# Fitting an antibody to a charged, helical surface

How does an antibody grip a surface where charged side chains lie beside greasy ones? Covering a carboxylate costs it water, which must be replaced with hydrogen bonds or an opposite charge, while aromatic and aliphatic patches call for close packing. The largely helical site considered here, on a HEPN domain-containing protein from Thermoprotei, poses both problems.

The target sequence is: MIREEALDWLEGALVDLNEAKEAFKRGSYHLAVFLSHQAVEKALKAYIIGFKRVRPPRSHDLLELLHVAGLELEVSDVELLTELSPYYVIARYPNAGLRKPWREIAEGTARRFLSIAEKVVHLVKQMFNHSS

The starting antibody Fv is: VH: EVQLVESGGGLVQPGGSLRLSCAASGFTYSNPSLTWVRQAPGKGLEWVSVIWGGGSTHYADSVKGRFTISRHNSKNTLFLQMNSLRAEDTAVYYCARVLGQGLFDVWGQGTTVTVSS VL: DIQMTQSPSSLSASVGDRVTITCRASQSIDNDLNWYQQKPGKAPKLLIFAASALNTGAPSRFSGSGSGTDFTLTISSLQPEDFATYYCQQDGSGGRATFGQGTKLEIK

Here is the predicted structure of the unmutated complex.
Amino acid sequence: MIREEALDWLEGALVDLNEAKEAFKRGSYHLAVFLSHQAVEKALKAYIIGFKRVRPPRSHDLLELLHVAGLELEVSDVELLTELSPYYVIARYPNAGLRKPWREIAEGTARRFLSIAEKVVHLVKQMFNHSS
Amino acid sequence: EVQLVESGGGLVQPGGSLRLSCAASGFTYSNPSLTWVRQAPGKGLEWVSVIWGGGSTHYADSVKGRFTISRHNSKNTLFLQMNSLRAEDTAVYYCARVLGQGLFDVWGQGTTVTVSS
Amino acid sequence: DIQMTQSPSSLSASVGDRVTITCRASQSIDNDLNWYQQKPGKAPKLLIFAASALNTGAPSRFSGSGSGTDFTLTISSLQPEDFATYYCQQDGSGGRATFGQGTKLEIK
């Protein structure tokens, strides 16, 4: 059933979000950011299946998923998701001489990405609760 | 701290059945995603089955129809029911936590299954 | 299923050497590749996830690179504790993980 599949994706998003928080607490910022990305990806796929009733793209690109989902977010939140999207893969910062994002992720960066992941996951969760 | 402990391995005849358990502890949430991975003597790692936090399950083709992954309703205990066992099922069976799409970041110590006449 | 082929199957090297192990996927898996280390009688241990992200607690001499179909694990200066078997694993096929056959790294 479409609703059951959508709830499976949402549960996966909640699991990854909880593990992202635990990773952050112990200073595992690379894992925290990776799981923040995965939580958002899963939440958006849950929304696409449950509310748009179409197959989500096979993509880790959060902006592509957000576009398909049609979820309305603040401009600043979209900007954070733009920054988070490449952290699933090796990201290159074009202007800072940054070595490798996985090598040194600052606590503040991880905190910001965790915050946007929490916002998106809970927004989607509320949409499912409201529809029942 | 997350810990996984397997049990239930042993010696069994071909065609027999065995049930493996994995006791999961140290989680701050319910319904972790968990997997079984096996390793035949002197061989590499082979994924067997997964149960996702939402309850969805998947199986390797080599065990589909013979093995069933499940979870205890009130506890973080994972099971693998193995039926119609064959010699090629002889292996150390590990359980592991699954993050993301299939990242196995925490592993148990393994339990040994030997299928022999 | 996606087949993962590791090369070489085994490798002899000396402490201090730079070691490279490769992994090839039968089709593109983007960055959905993890590396594990396994010592005899022990469970595998996660070293690298998402092709290149070093797991917390793994030594900085380990690095991963690649995307698509071709991936590399590098040990910049081999230490005695690095003699083990290394496995790559894809997680880009919707929950159906597959492992490479392993690369055994032995002391020369």

Numbering runs sequentially along each chain, and residues labelled heavy or light belong to the antibody. All structures are computer models, and their effects on binding are calculated rather than measured. Each mutant is compared with the parent sequence, meaning the best design so far.

## 1. Heavy Ser56, heavy Leu103 and light Asn31

What happens when heavy Ser56 goes to Asp, heavy Leu103 to Phe and light Asn31 to Gln? The serine hydrogen-bonds to target Asp8, the leucine grazes target Leu31 and Phe34, and the asparagine brushes target Val89.

The combination is predicted to be strongly deleterious, and the parent sequence stays. No reliable binding arrangement emerges, so new contacts cannot be read. Repulsion between heavy Asp56 and target Asp8 is plausible, but unproven.

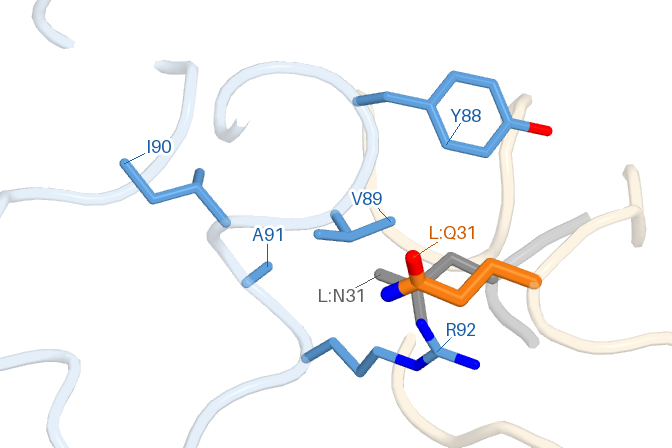
Light Asn31 to Gln near target Tyr88, Val89 and Arg92, with the old side chain gray, the new one orange and target residues blue. Each close-up shows one of several predicted models, with close polar atoms joined by dashes; the text counts only contacts that most of the models share.

## 2. Light Gly94

What does light Gly94 to Phe do? This CDR-L3 glycine has no lasting contact with the target.

The swap is predicted to be beneficial, and the mutant becomes the parent sequence. The new ring only skims target Arg58, too little contact to explain the gain.

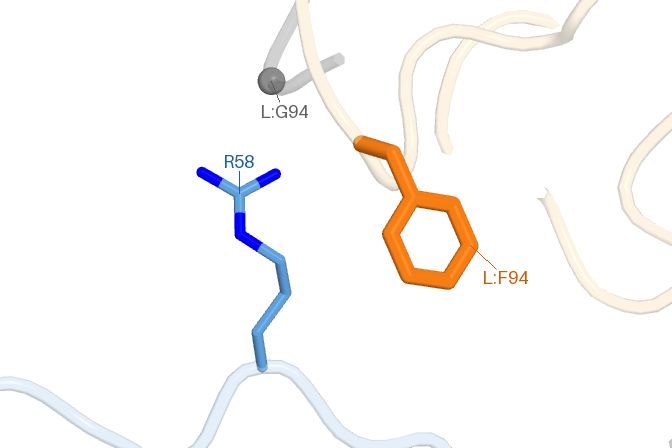
Light Gly94 to Phe beside target Arg58, with the old binder overlaid on the new pose.

## 3. Heavy Trp52, light Ser52 and light Ala53

How does the antibody respond to heavy Trp52 to Leu, light Ser52 to Ala and light Ala53 to Ile? The tryptophan rests on target Asp8, the serine lightly touches target Ala91 and Trp102, and the alanine lies against Trp102.

Together they are predicted to be beneficial, and all are carried forward. Heavy Leu52 still packs on Asp8, light Ala52 grazes Trp102, and light Ile53 spans target His30 and Trp102. Light Phe94 now settles against target Asp8 and Trp9. Fuller packing may explain the gain, though no single swap can claim it.

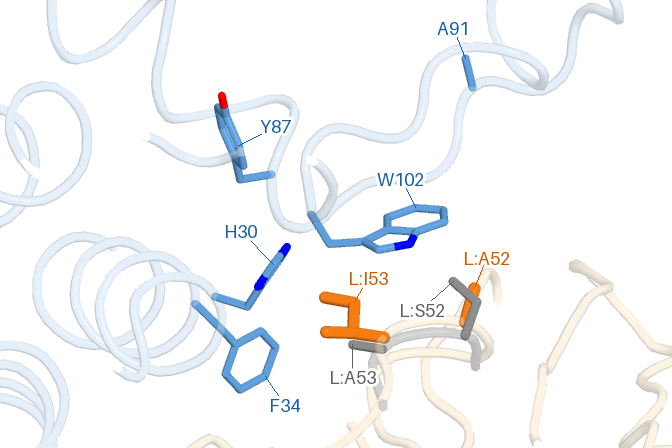
Light Ala53 to Ile and Ser52 to Ala near target His30, Phe34 and Trp102.

## 4. Light Asp32 and light Phe94

What if light Asp32 goes to Glu while light Phe94 returns to Gly? The aspartate hydrogen-bonds to target His60 and Tyr88 and packs on the latter; the phenylalanine covers target Asp8 and Trp9.

The pair is predicted to be neutral, so the parent sequence is kept. Light Glu32 bonds only to His60, light Gly94 has no steady partner, and light Asn31 gains packing on Tyr88. That gain may offset the losses, but the contacts give no clear explanation.

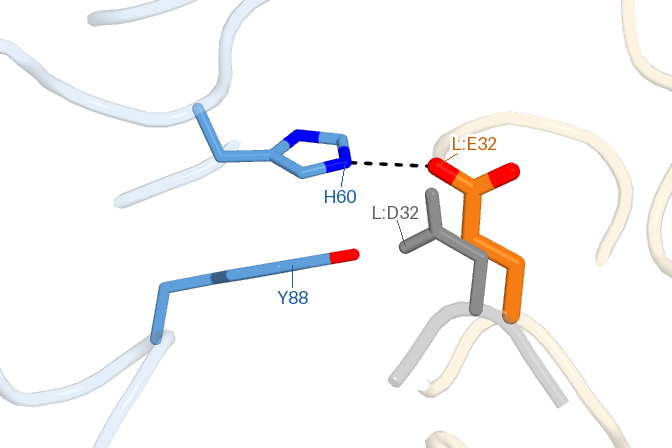
Light Asp32 to Glu beside target His60 and Tyr88.

## 5. Heavy Gly54 and Gly55

What follows from heavy Gly54 to Ser and heavy Gly55 to Lys? Both CDR-H2 glycines hydrogen-bond to target Asp8 through their backbones.

The prediction is strongly deleterious, and neither swap is kept. Heavy Ser54 bonds to target Glu11 instead, and heavy Lys55 forms a salt bridge with target Glu4. Meanwhile, heavy Thr28 loses target Asn18, heavy Asn31 loses Glu11, and heavy Arg97 approaches the like-charged target Arg26. The glycines may permit a backbone shape that cradles Asp8, which an added salt bridge cannot replace.

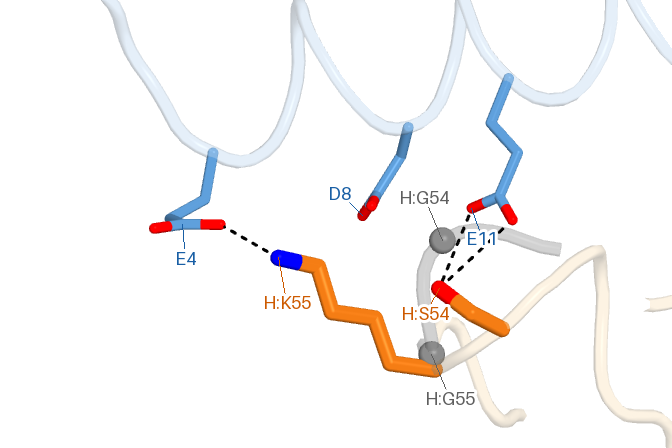
Heavy Gly54 to Ser and Gly55 to Lys near target Glu4, Asp8 and Glu11, with the old binder overlaid on the new pose.

## 6. Heavy Ser56, heavy Arg97 and light Asn31

How do heavy Ser56 to Thr, heavy Arg97 to Lys and light Asn31 to Asp fare together? The serine holds target Asp8 by backbone and side chain, the arginine forms a salt bridge with target Glu19, and the asparagine bonds to the backbone of target Tyr88.

This mutant is predicted to be strongly deleterious and is dropped. Heavy Lys97 keeps the bridge and light Asp31 makes one with target Arg92, but heavy Thr56 loses the backbone bond to Asp8. CDR-H1 also shifts its contacts, giving up those of heavy Thr28 to target Asn18, heavy Tyr29 to target Val15, and the bond from heavy Asn31 to target Glu11. Even similar side chains can apparently unsettle a polar network.

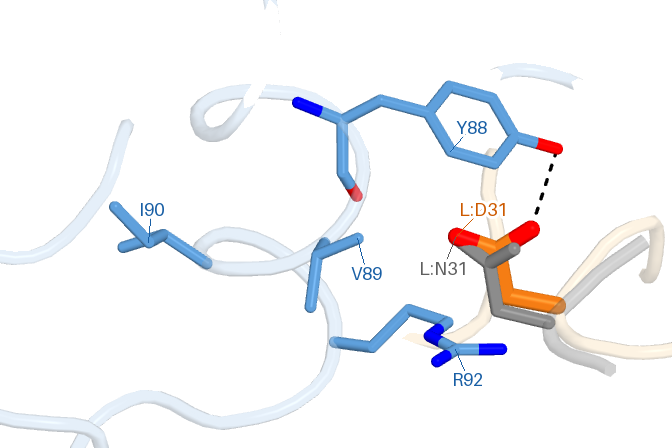
Light Asn31 to Asp near target Tyr88 and Arg92.

## 7. Heavy Asn31

What is the effect of heavy Asn31 to Thr alone? This CDR-H1 asparagine packs on target Glu11 and hydrogen-bonds to it.

It is predicted to be deleterious, leaving the parent sequence unchanged. Threonine keeps the packing without the bond, while heavy Thr28 loses target Asn18 and heavy Tyr29 stops packing on target Glu19. The amide probably has the reach and geometry to satisfy Glu11 and steady its loop.

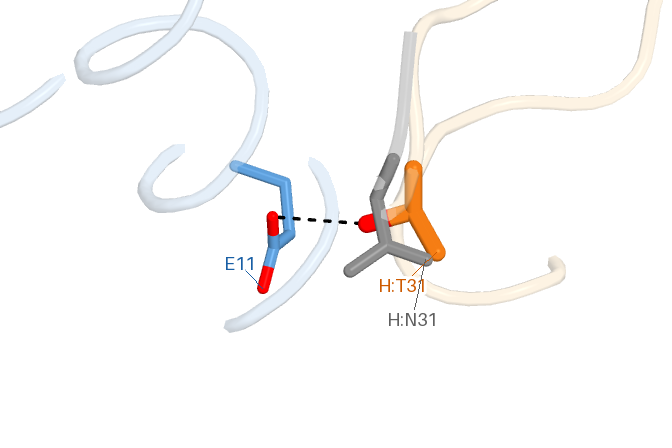
Heavy Asn31 to Thr beside target Glu11.

## 8. Heavy Gly54 and light Asp32

What comes of pairing heavy Gly54 to Ser with light Asp32 to Glu? The glycine's backbone bonds to target Asp8, and the aspartate bonds to target His60 and Tyr88.

The pairing is predicted to be strongly deleterious and is set aside. Heavy Ser54 reaches Asp8 with its side chain, but the backbone bonds from heavy positions 54 to 56 disappear. Light Glu32 holds only His60, and heavy Gln101 loses its bond to target Gln38. Since Glu32 also appears in a neutral mutant, suspicion falls on the serine, although it is never tested alone.

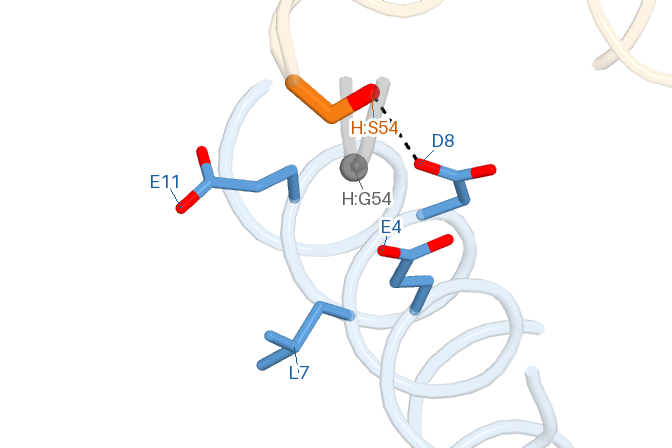
Heavy Gly54 to Ser near target Asp8 and Glu11.

## 9. Heavy Tyr29 and Arg97

Where do heavy Tyr29 to Trp and heavy Arg97 to Ala lead? The tyrosine lies across target Val15, Asn18 and Glu19 and hydrogen-bonds to Glu19, the arginine's salt-bridge partner.

The result is predicted to be strongly deleterious, so the parent sequence stands. Tryptophan covers the same residues without the hydrogen bond, alanine makes no stable contact, and the antibody shifts position. Glu19 is probably left covered but poorly compensated.

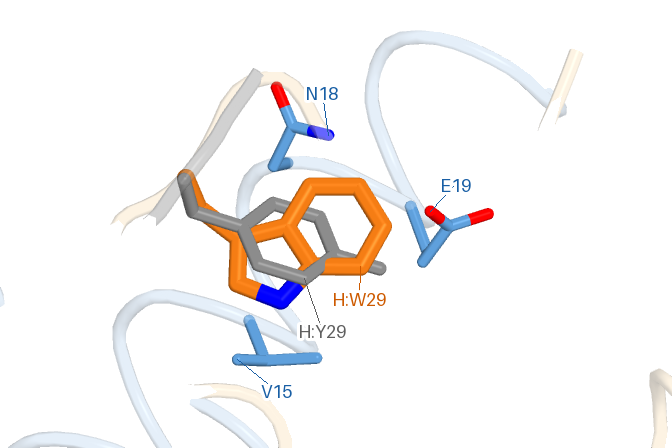
Heavy Tyr29 to Trp against target Val15, Asn18 and Glu19.

## 10. Heavy Leu52

What does heavy Leu52 to Tyr change? The leucine sits in CDR-H2, against target Asp8.

The swap is predicted to be deleterious and is not retained. Tyrosine packs on Asp8 too, so the contacts leave the loss unexplained. A bulky ring may fit less comfortably, consistent with the earlier gain in a mutant that removes tryptophan here.

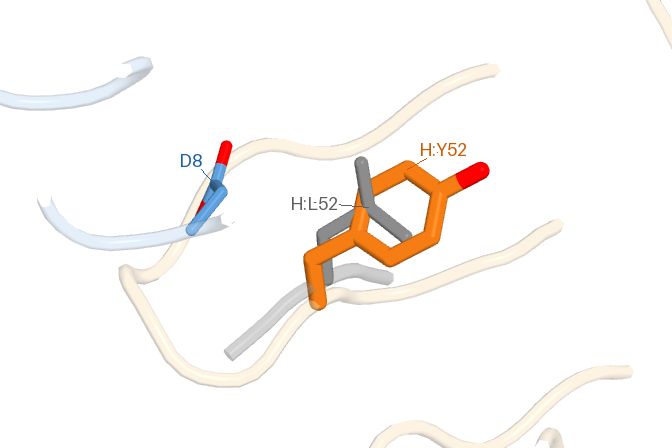
Heavy Leu52 to Tyr beside target Asp8.

## 11. Heavy Asn31, Gly100 and Leu103

How does the interface take heavy Asn31 to Lys, Gly100 to Asp and Leu103 to Trp? The asparagine bonds to target Glu11, the glycine's backbone bonds to target Asp16 and Lys42, and the leucine just reaches target Phe34.

The set is predicted to be strongly deleterious, and none is kept. Heavy Lys31 forms a salt bridge with Glu11, and heavy Trp103 packs on target Phe34 and Leu35. Heavy Asp100 pairs with Lys42 but sits close to the negative Asp16, while heavy Tyr29 and Arg97 lose contacts with target Glu19. Repulsion and the disturbed Glu19 site may outweigh the additions.

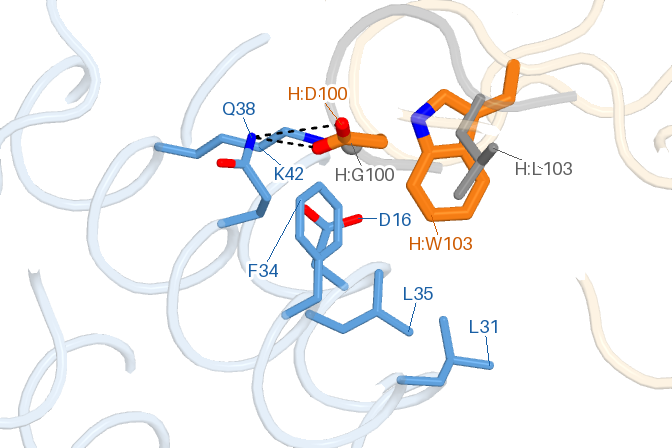
Heavy Gly100 to Asp and Leu103 to Trp near target Asp16, Phe34, Leu35 and Lys42.

## 12. Light Ile53

What happens with light Ile53 to Leu? The isoleucine packs on target His30 and Trp102.

This swap is predicted to be neutral, and isoleucine stays. Leucine retains only Trp102, suggesting that the His30 contact is dispensable and either aliphatic shape can serve.

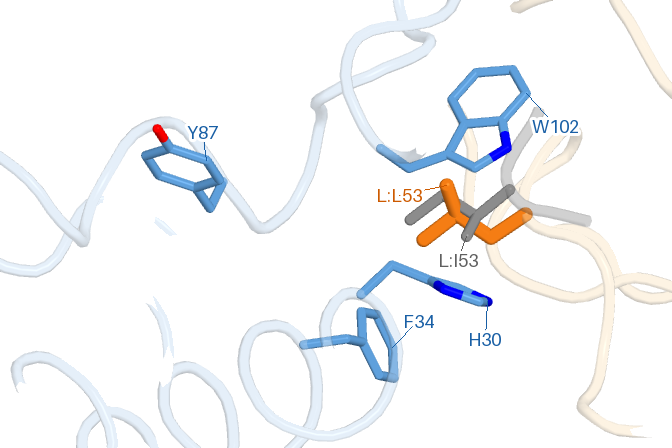
Light Ile53 to Leu near target His30 and Trp102.

## 13. Heavy Leu52, heavy Ser56 and light Phe49

What results from heavy Leu52 to Ile, heavy Ser56 to His and light Phe49 to Ser? The leucine and serine both engage target Asp8, while the framework phenylalanine covers target Leu31 and Phe34.

These swaps are predicted to be strongly deleterious, and the parent sequence remains. Heavy Ile52 moves to target Glu11, heavy His56 bonds to Asp8 by side chain only, and light Ser49 loses touch. The antibody shifts, gaining light-chain contacts with target Arg58 but losing several from CDR-H1. Uncovering the hydrophobic patch likely contributes.

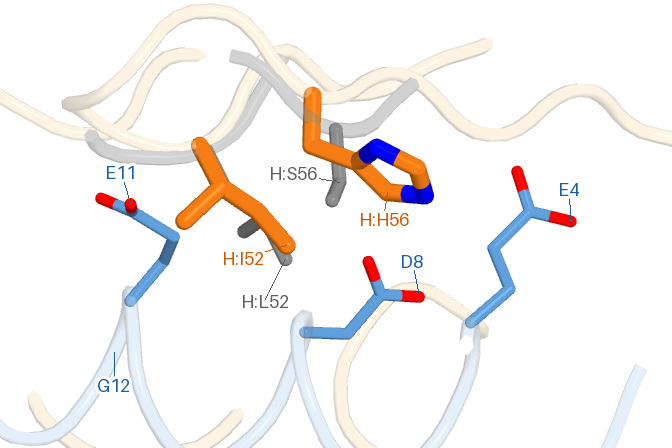
Heavy Ser56 to His and Leu52 to Ile near target Asp8 and Glu11, with the old binder overlaid on the new pose.

## 14. Light Ala50 and Phe94

What do light Ala50 to Ile and light Phe94 to Tyr bring? The alanine rests on target Phe34, and the phenylalanine on target Asp8 and Trp9.

The pair is predicted to be beneficial, and both are adopted. Light Ile50 spans target Phe34 and Tyr88, and light Asn31 also packs on Tyr88. Light Tyr94 gives up Asp8, keeps Trp9 and hydrogen-bonds to target Lys42. Added packing and the hydroxyl could both help; their shares cannot be separated.

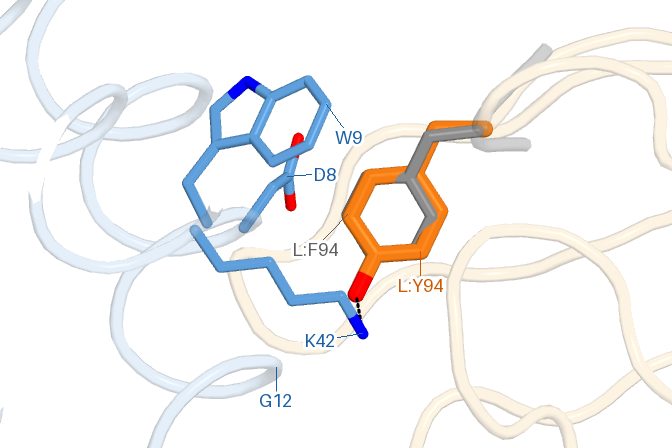
Light Phe94 to Tyr near target Trp9 and Lys42.

## What the target wants

This last mutant is the best overall, predicted to be far better than the start, with a confidently modelled interface. It carries heavy Leu52 and light Ile50, Ala52, Ile53 and Tyr94.

The final sequence is: VH: EVQLVESGGGLVQPGGSLRLSCAASGFTYSNPSLTWVRQAPGKGLEWVSVILGGGSTHYADSVKGRFTISRHNSKNTLFLQMNSLRAEDTAVYYCARVLGQGLFDVWGQGTTVTVSS VL: DIQMTQSPSSLSASVGDRVTITCRASQSIDNDLNWYQQKPGKAPKLLIFIAAILNTGAPSRFSGSGSGTDFTLTISSLQPEDFATYYCQQDGSYGRATFGQGTKLEIK

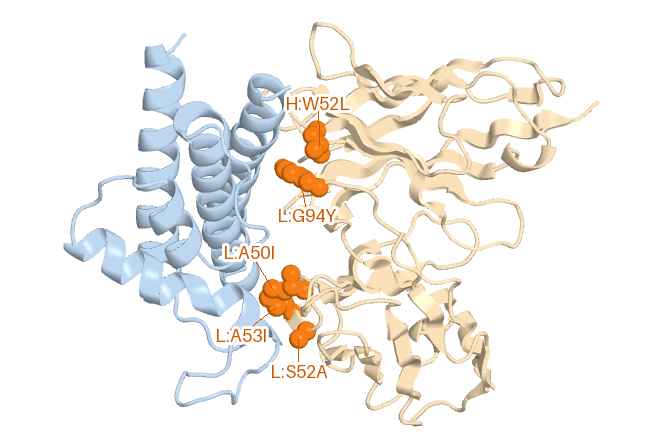
The final complex, with the target pale blue, the antibody pale orange and side chains that differ from the start as orange spheres.

On the acidic side, the predictions favor precise polar partners: heavy Gly54, Gly55 and Ser56 around target Asp8, with Leu alongside at heavy 52; heavy Asn31 for target Glu11; heavy Tyr29 and Arg97 for target Glu19; and the backbone of heavy Gly100 for target Asp16 and Lys42.

On the aromatic side, they favor hydrophobic cover: light Phe49 and Ile50 over target Leu31, Phe34 and Tyr88, and Ile or Leu at light 53 against target Trp102. Tyrosine at light 94 offers a ring for target Trp9 and a hydroxyl for Lys42.

They weigh against replacing the CDR-H2 glycines, placing acids beside target Asp8 or Asp16, shrinking light Phe49, and trading established hydrogen bonds for new salt bridges, though these cautions rest on mutants with several swaps at once.